Designing an antibody Fv against FliS

An arginine lies between an aspartate and a run of leucines on one helix of the target, the flagellar secretion chaperone FliS from Kerstersia gyiorum.

Target sequence: MNTFSYSAGRRPGQGARAYARIGLETQVGSASPQRLITLLFDGALAAVAKARHQLAAHDIAGRGQSVSKAVDIVQNGLMNSLNLDAGGELAANLHDLYDYIIRQLLLGNLQADDDALQRAATLLGQIADAWRSGVDTPASGSHALTP

Starting antibody: VH: EVQLQESGPSLVKPSQTLSLTCSVTGDSITNDVWSWIRKFPGNKLEYMGYIEKNGNTGYHPSLKSRISITRDTSKNQHYLQLSSVTTEDTATYYCANFFLDYWGEGTLVTVSA VL: DIVLTQSPATLSVTPGDSVSLSCRASQSVKSLLHWYQQKSHESPRLLIKYAKYLESGIPSRFSGSGSGTDFTLSINSVETEDFGMYFCQQQSSLPFTFGGGTKLEIK

Predicted complex (target, then binder):
């Protein structure tokens, strides 16, 4: 069980980099933990936005792939980075929010429900905004509590 | 607090239709996706199917020709019907939410001549 | 359908022993694997979501690990209340499927 409680990977100023999170593991030694978490948020939000576009375009297979990518980033990147032992109630609350986000994404894809995908994106964006605003104060997120 | 309670006959004869009711309290059934699951005597669990917020359903492929999940929103209940039952349908039947966080108490249905 | 294979089928232990239960998936379920406990005459109870996250109210002697196809549920210092059936369950694809279960029983 490794957690990415550290935050803030590289910013996605080069548009394709948010989609290459697996490739960013090969660059972990060159990016701050805070920057890595920021890149995970950006990648997940981009995947949800793509899923919503694909829903509107009736691209069922593409939507499924985009939802799977978003779920993977939220679960394996963001949720797994939480330090539940050291982060207290805030870390537990973030875990519950990520669980809710994952479930809205899965239901949104199952039911072709844009409102569910939008709720997931809105909440994920709110957490991401709080993270970016608190990047100088890592106590805002349990992600800064990884060993 | 959402609570689920299964009800229906405990004994059904072969070739008949098994009919069960799941009564939901603490939330409207239109606010979630609801599932039926069964556990066979050998401790095997089978996810049978679900009913979505809009009333659409999805079923396990092996049951698709025999299963129907319906609902009555005015009673806040959803229903399982399984037609043409055999002794191999003897199981404890549960209702739950879609992601299986919480389950009803379960009801044993025995299919016997 | 994704097949989940649990082993062993039965574990006989004395209270205080530590145990590990295995769940192996026929294809990757990533981390969308959950663990349930079921005692006699009770409904299944969710213990662990997403391979490793304990549900509220679950004792810390329970832990989970794994991703992809190989998953483990561990119980440190088994207590008498822990005896019963344990099931893994995947939510990566429909239909959702369960493992065949591991029975934890007193030696």
């Amino acid at each position: 069980m490794n957690t990415f409680s550290y935050s803030a990977g590289r910013r996605p100023g080069q548009g394709a980099r948010a989609y290459a999170r697996i490739g960013l593991e090969t660059q972990v030694g060159s990016a701050s933990p805070q920057r890595l978490i920021t890149l995970l948020f950006d990648g997940a939000l981009a995947a949800v936005a793509k899923a919503r576009h694909q829903l509107a375009a009736h691209d069922i297979a593409g939507r499924g792939q985009s939802v799977s990518k978003a779920v993977d980033i939220v679960q394996n990147g963001l949720m797994n980075s939480l330090n539940l032992d050291a982060g207290g109630e805030l870390a537990a609350n973030l875990h519950d929010l990520y669980d809710y986000i994952i479930r809205q994404l899965l239901l949104g894809n199952l039911q072709a429900d844009d409102d569910a995908l939008q709720r997931a994106a809105t909440l994920l964006g709110q957490i991401a905004d709080a993270w970016r605003s608190g990047v100088d104060t890592p106590a805002s997120g349990s992600h800064a509590l990884t060993p | 607090e959402v609570q689920l309670q299964e009800s229906g006959p405990s004994l059904v004869k072969p070739s008949q239709t098994l009919s069960l009711t799941c009564s939901v309290t603490g939330d409207s059934i239109t606010n979630d996706v609801w599932s039926w699951i069964r556990k066979f005597p050998g401790n095997k669990l089978e996810y049978m199917g679900y009913i979505e917020k809009n009333g659409n359903t999805g079923y396990h492929p092996s049951l698709k020709s025999r299963i129907s999940i319906t609902r009555d929103t005015s009673k806040n209940q959803h229903y399982l019907q399984l037609s043409s039952v055999t002794t191999e349908d003897t199981a404890t039947y549960y209702c739950a939410n879609f992601f299986l966080d919480y389950w009803g108490e379960g009801t044993l249905v025995t299919v016997s001549a | 359908d994704i097949v989940l294979t649990q082993s062993p089928a039965t574990l006989s232990v004395t209270p205080g022993d530590s145990v590990s239960l295995s769940c192996r998936a026929s294809q990757s379920v990533k981390s969308l694997l959950h663990w349930y406990q079921q005692k006699s005459h009770e409904s299944p109870r969710l213990l662990i979501k997403y391979a490793k996250y304990l549900e509220s109210g679950i004792p810390s002697r329970f832990s989970g690990s794994g991703s992809g196809t190989d998953f483990t549920l561990s119980i440190n210092s088994v207590e008498t209340e822990d005896f019963g059936m344990y099931f893994c369950q995947q939510q990566s694809s429909l239909p959702f499927t369960f493992g065949g279960g591991t029975k934890l029983e007193i030696k």

All structures here are modelled, and every verdict on binding is a prediction drawn from them, not a measurement. H: and L: mark the binder's heavy and light chains, each numbered sequentially, and target residues have no prefix.

H:D101 forms a salt bridge with R103, while L:K49 pairs with D99 and sits near R103. Would H:D101Q + L:K49H bind less well than the start? Yes, far less well, by prediction. No reliable pose emerges, plausibly because both charge pairs are gone.

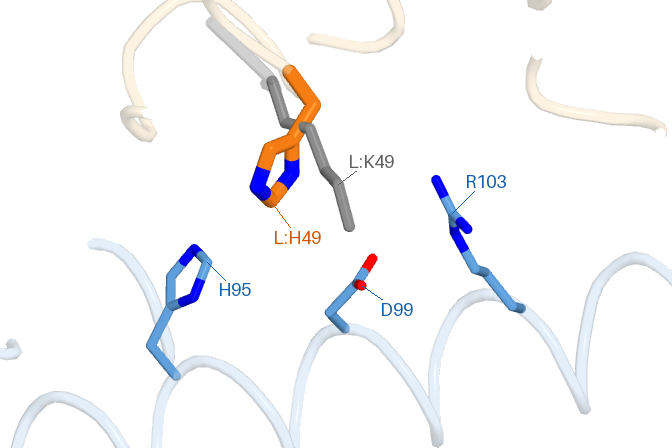
L:K49H overlaid on the earlier pose near H95, D99 and R103, with the old side chain gray, the new orange and target residues blue. Here and below, any dashes link polar atoms that lie close in one sampled model; a bond that most other predictions lack is treated as absent in the text.

H:Y50 rests on L110, and H:F99 on R103, L106 and L107. Would ordering H:Y50L + H:F99T give me a better binder? No, the prediction is a much worse one, with no dependable placement. Losing two rings may leave the leucines poorly covered.

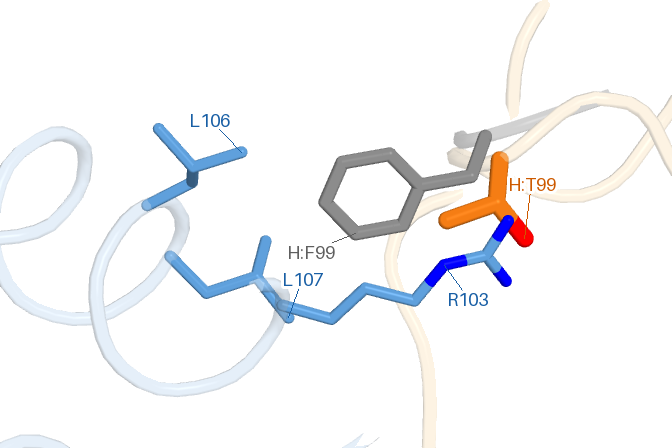
H:F99T overlaid on the earlier pose, with R103, L106 and L107.

H:E52 touches Q111, H:K53 lies near the like-charged R119, and H:F98 covers L107 and L110. Any binding penalty from H:E52L + H:K53R + H:F98Y? None; it is a predicted bonus, and this becomes the working design. H:L52 reaches L110 as well as Q111, H:R53 gains a backbone hydrogen bond with Q111, and H:Y98 keeps both leucines. Extra nonpolar contact may help, though no single change can be credited.

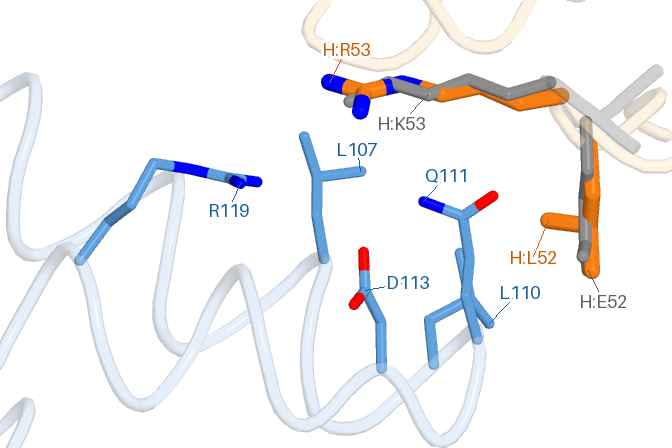
H:K53R and H:E52L with L107, L110, Q111, D113 and R119.

H:F99 meets R103, L106 and L107, while L:Y50 lies against Q75, M79 and I102 and hydrogen-bonds to D99. Does H:F99I + L:Y50T disrupt association? Yes, severely in the model, which finds no convincing arrangement. The smaller side chains probably cannot fill the space of the rings.

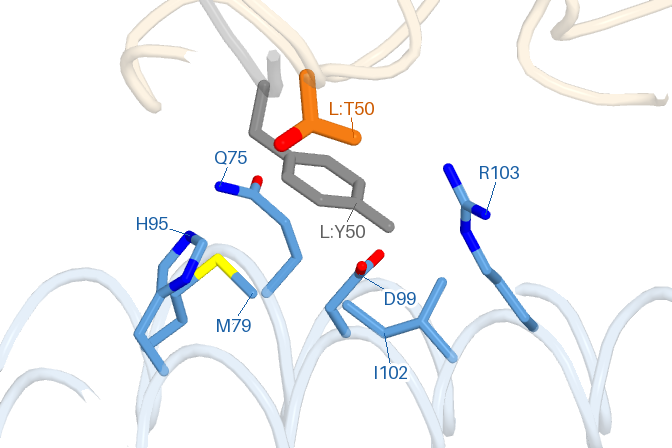
L:Y50T overlaid on the earlier pose, with Q75, M79, D99 and I102.

H:Y98 covers L107 and L110, and L:K30 grazes D72. Is H:Y98I + L:K30H a gain or a loss for binding? Seemingly a loss, as computed. H:I98 only brushes the leucines, L:H30 has no lasting contact, and H:V33 leaves L107. Thinner cover over the leucines is the likely cost.

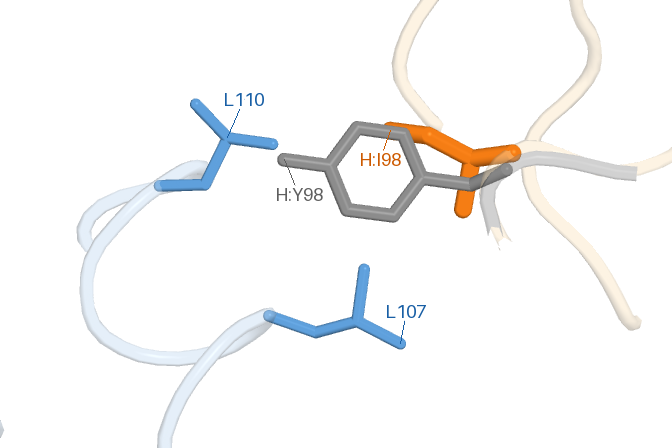
H:Y98I with L107 and L110.

L:F96 makes no consistent contact with the target. Does L:F96L leave binding better or worse? Better, by prediction, and the change is kept. The leucine has no regular partner either, but the binder shifts, bringing H:V33 onto Q111 and taking H:Y98 off L107. The effect appears indirect, and the contacts do not explain it.

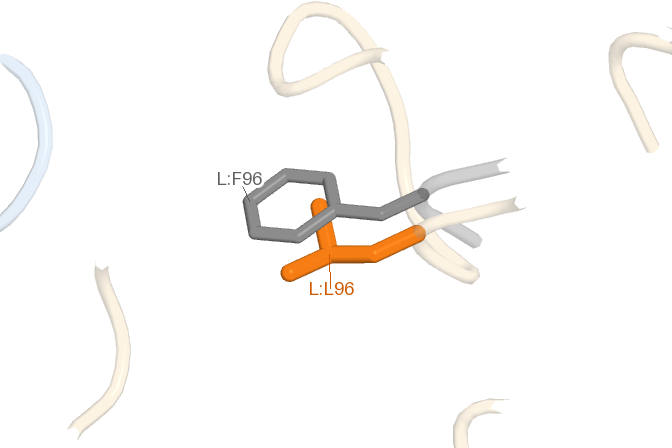
L:F96L, with no target residue near enough to draw.

H:R53 touches Q111 and shares a backbone hydrogen bond with it, close to R119, and H:Y98 rests on L110. Would H:R53N + H:Y98W bind less well than the working design? Yes, it is expected to bind far less well. Yet in the shifted pose H:N53 adds a hydrogen bond to Q111, H:W98 reaches L107 too, and L:K30 bonds to S68. These added contacts leave the loss unexplained.

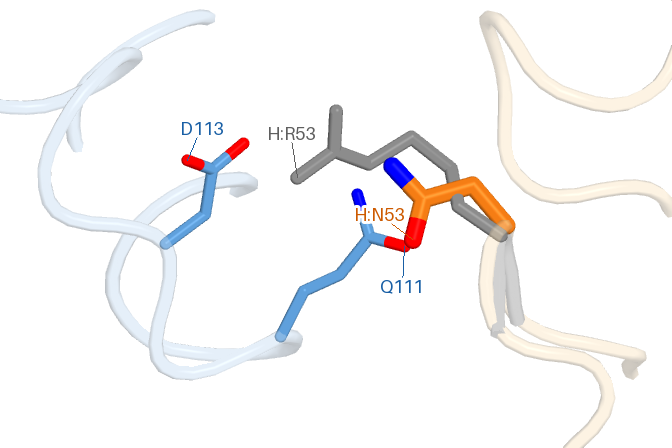
H:R53N with Q111 and D113, the old binder overlaid on the new pose.

H:Y98 sits on L110, and H:F99 on R103, L106 and L107. Would ordering H:Y98F + H:F99Y give me a better binder than I have now? No, a far worse one is predicted, without a trustworthy pose. Only a hydroxyl moves between neighbours; it may be unwelcome at H:99, missed at H:98, or both.

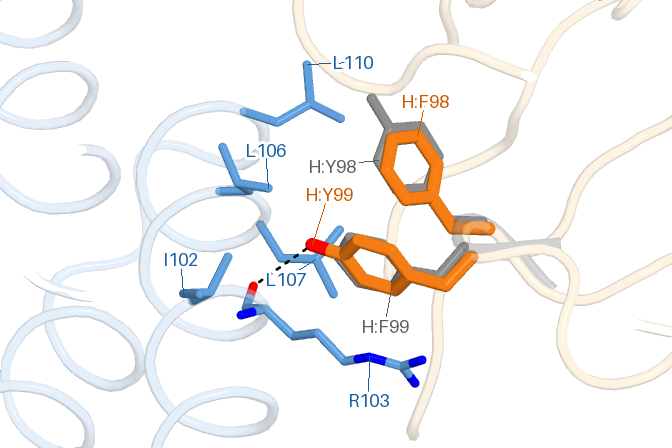
H:F99Y and H:Y98F with I102, R103, L106, L107 and L110.

H:L52 touches L110 and Q111, L:Y50 bonds to D99 beside M79, and L:Y53 lies across M79, L84 and H95, bonding to N80 and the M79 backbone. Any penalty from H:L52F + L:Y50L + L:Y53E? Yes, a large computed penalty. The binder moves and H:F52 keeps the same partners, but L:L50 loses D99 and M79, and L:E53 loses N80 and L84 while bonding to H95. The missing tyrosines are the likelier cause.

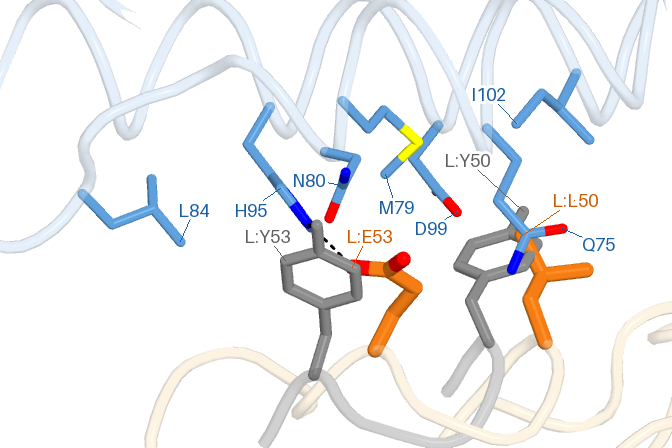
L:Y53E and L:Y50L with Q75, M79, N80, L84, H95 and D99.

L:S31 hydrogen-bonds to Q75 and N76. Does L:S31A disrupt association? No, predicted association is about the same, and the serine stays. The pose adjusts and alanine just grazes Q75, suggesting that those bonds are worth little more than bonds to water.

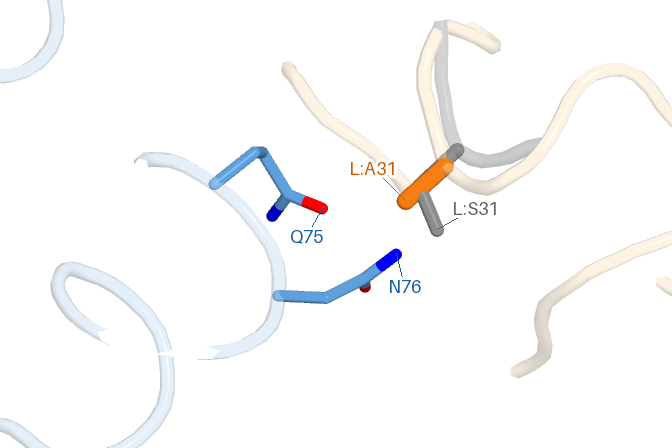
L:S31A with Q75 and N76.

H:L52 and H:Y98 both lean on L110, the former also on Q111. Would you call H:L52T + H:Y98Q a gain or a loss? Seemingly a heavy loss, with no settled pose in the model. More polar side chains probably suit L110 poorly.

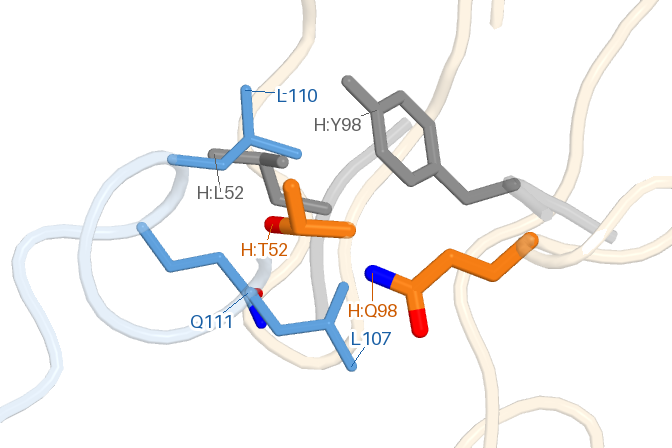
H:Y98Q and H:L52T overlaid on the earlier pose, with L107, L110 and Q111.

H:Y50 shares L110 with H:Y98. Does H:Y50I + H:Y98M leave binding better or worse? Much worse, as modelled, and no clear placement is found. Both replacements are hydrophobic, so ring shape or the hydroxyls may matter beyond greasiness.

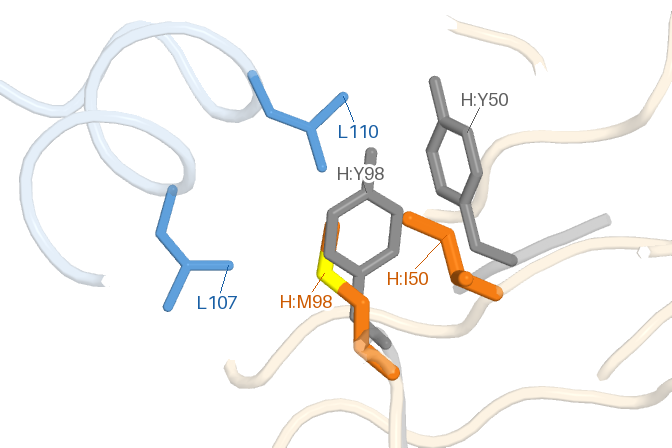
H:Y98M and H:Y50I with L107 and L110.

L:Y50 contacts Q75, M79 and I102 and bonds to D99. Would L:Y50R bind less well than the working design? Yes, weaker binding is predicted. In a shifted pose, arginine forms a salt bridge with D99, bonds to Q75 and keeps I102, but gives up M79. A charge pair apparently cannot replace the ring's fit.

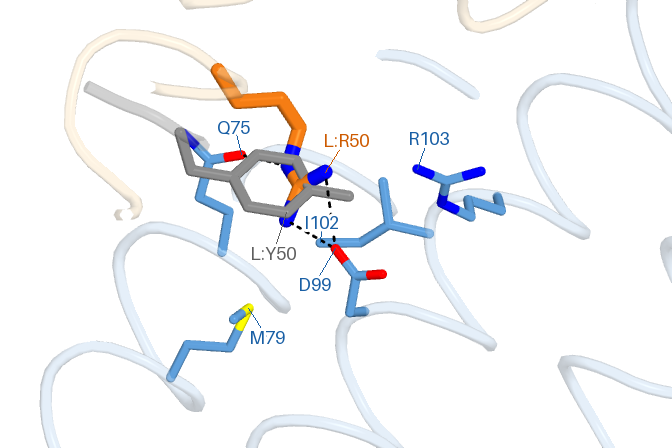
L:Y50R with Q75, M79, D99, I102 and R103.

H:N31 has no regular partner, H:R53 engages Q111, and L:L32 touches V71. Would ordering H:N31S + H:R53K + L:L32W give me a better binder? No, a far worse one by prediction. The heavy-chain replacements behave much like the originals, while L:W32 adds L106. The binder shifts, parting H:Y50 from L110, L:K30 from D72 and L:S31 from N76, perhaps to accommodate the bulky tryptophan.

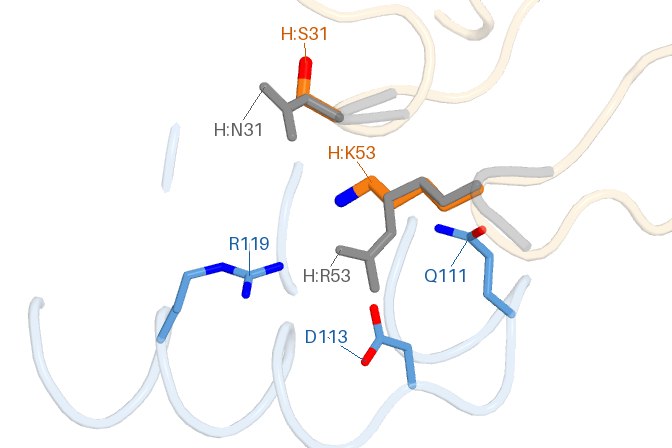
H:R53K and H:N31S with Q111, D113 and R119, the old binder overlaid on the new pose.

H:F99 spans R103, L106 and L107. Any binding penalty from H:F99I alone? Yes, a steep one is predicted. Isoleucine retains only R103, and as the pose moves L:Y50 loses M79, although H:Y98 regains L107. The shorter, branched side chain seems unable to reach the leucines as the ring does.

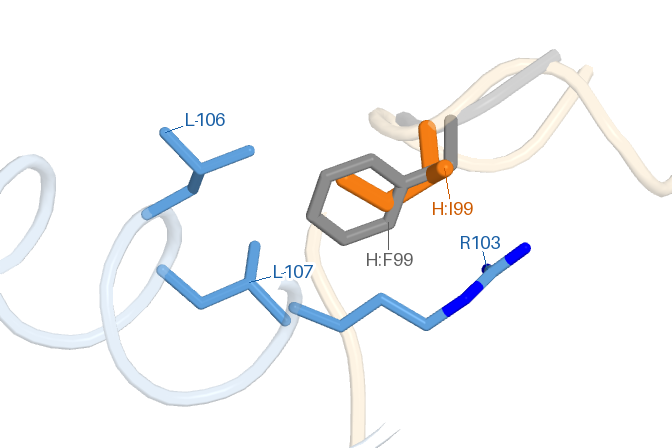
H:F99I with R103, L106 and L107.

L:S31 bonds to Q75 and N76, while L:S92 has no stable contact. Does L:S31A + L:S92Y disrupt association? No, modelled association is promoted, and both changes are kept. L:A31 skims Q75, L:Y92 skims S68, and L:K30 leaves D72. Since L:S31A alone is neutral, the tyrosine probably supplies the gain, alone or with the alanine, though so light a touch hardly explains it.

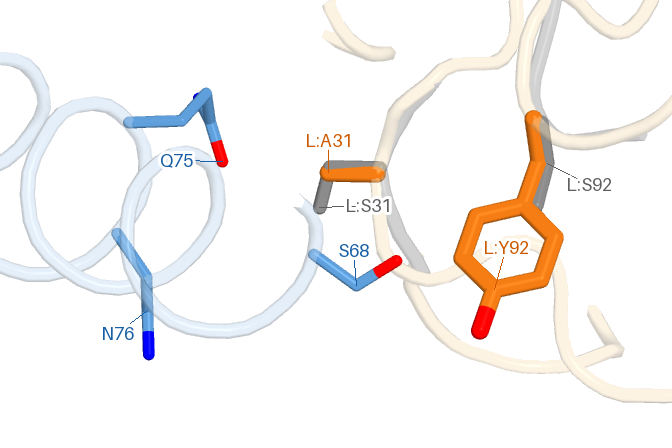
L:S31A and L:S92Y with S68, Q75 and N76.

H:Y50 rests on L110, H:F99 spans R103, L106 and L107, and L:K52 grazes N80. In your view, is H:Y50K + H:F99Y + L:K52R a gain or a loss? Seemingly a large loss, with no credible pose computed. A charge and a hydroxyl beside the leucines may both be costly to bury.

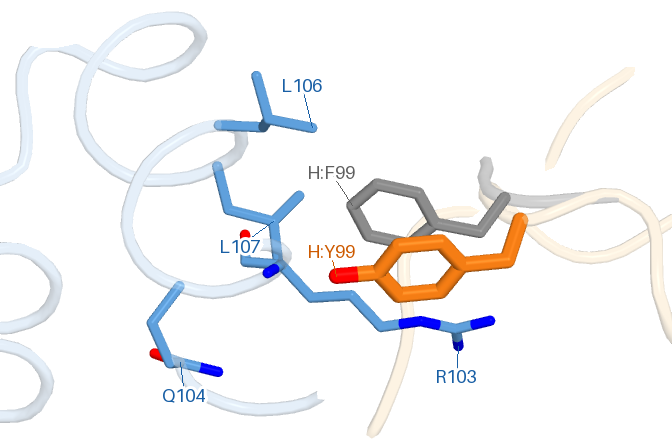
H:F99Y overlaid on the earlier pose, with R103, Q104, L106 and L107.

The best design, predicted to bind far better than the start, carries H:E52L + H:K53R + H:F98Y + L:S31A + L:S92Y + L:F96L.

Final sequence: VH: EVQLQESGPSLVKPSQTLSLTCSVTGDSITNDVWSWIRKFPGNKLEYMGYILRNGNTGYHPSLKSRISITRDTSKNQHYLQLSSVTTEDTATYYCANYFLDYWGEGTLVTVSA VL: DIVLTQSPATLSVTPGDSVSLSCRASQSVKALLHWYQQKSHESPRLLIKYAKYLESGIPSRFSGSGSGTDFTLSINSVETEDFGMYFCQQQYSLPLTFGGGTKLEIK

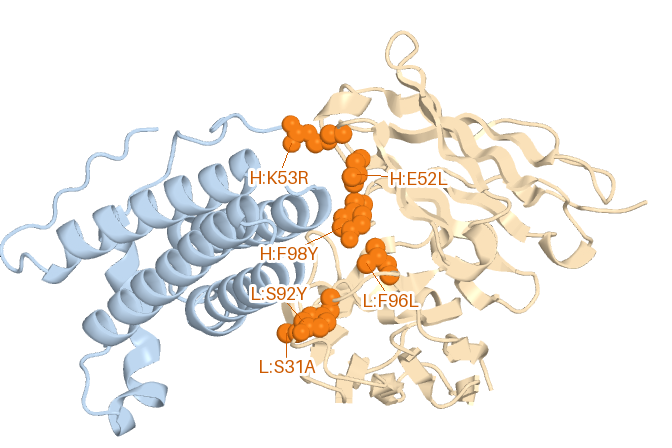
The final complex, with the target pale blue, the binder pale orange and side chains that differ from the start as orange spheres.

What does this target want from a binder? The predictions favor aromatic and nonpolar cover for its leucines: phenylalanine at H:99 over R103, L106 and L107, tyrosines at H:50 and H:98 with leucine at H:52 around L110, and valine at H:33 against L107. At the edge of this patch, H:R53 bonds to Q111 and, in the final model, pairs with D113.

They also favor tyrosines at L:50 and L:53, which combine packing around M79 with hydrogen bonds to D99 and N80, and complementary charges, with H:D101 facing R103 and L:K49 facing D99. Leucine at L:96 and probably tyrosine at L:92 help despite little direct contact, while the hydrogen bonds of L:S31 look dispensable.

The predictions most clearly disfavor isoleucine at H:99 and arginine at L:50, each tested alone. Combined changes also argue against removing both salt bridges, putting tyrosine at H:99, stripping the rings from around L110, or using tryptophan at H:98 or L:32, even where it adds contacts.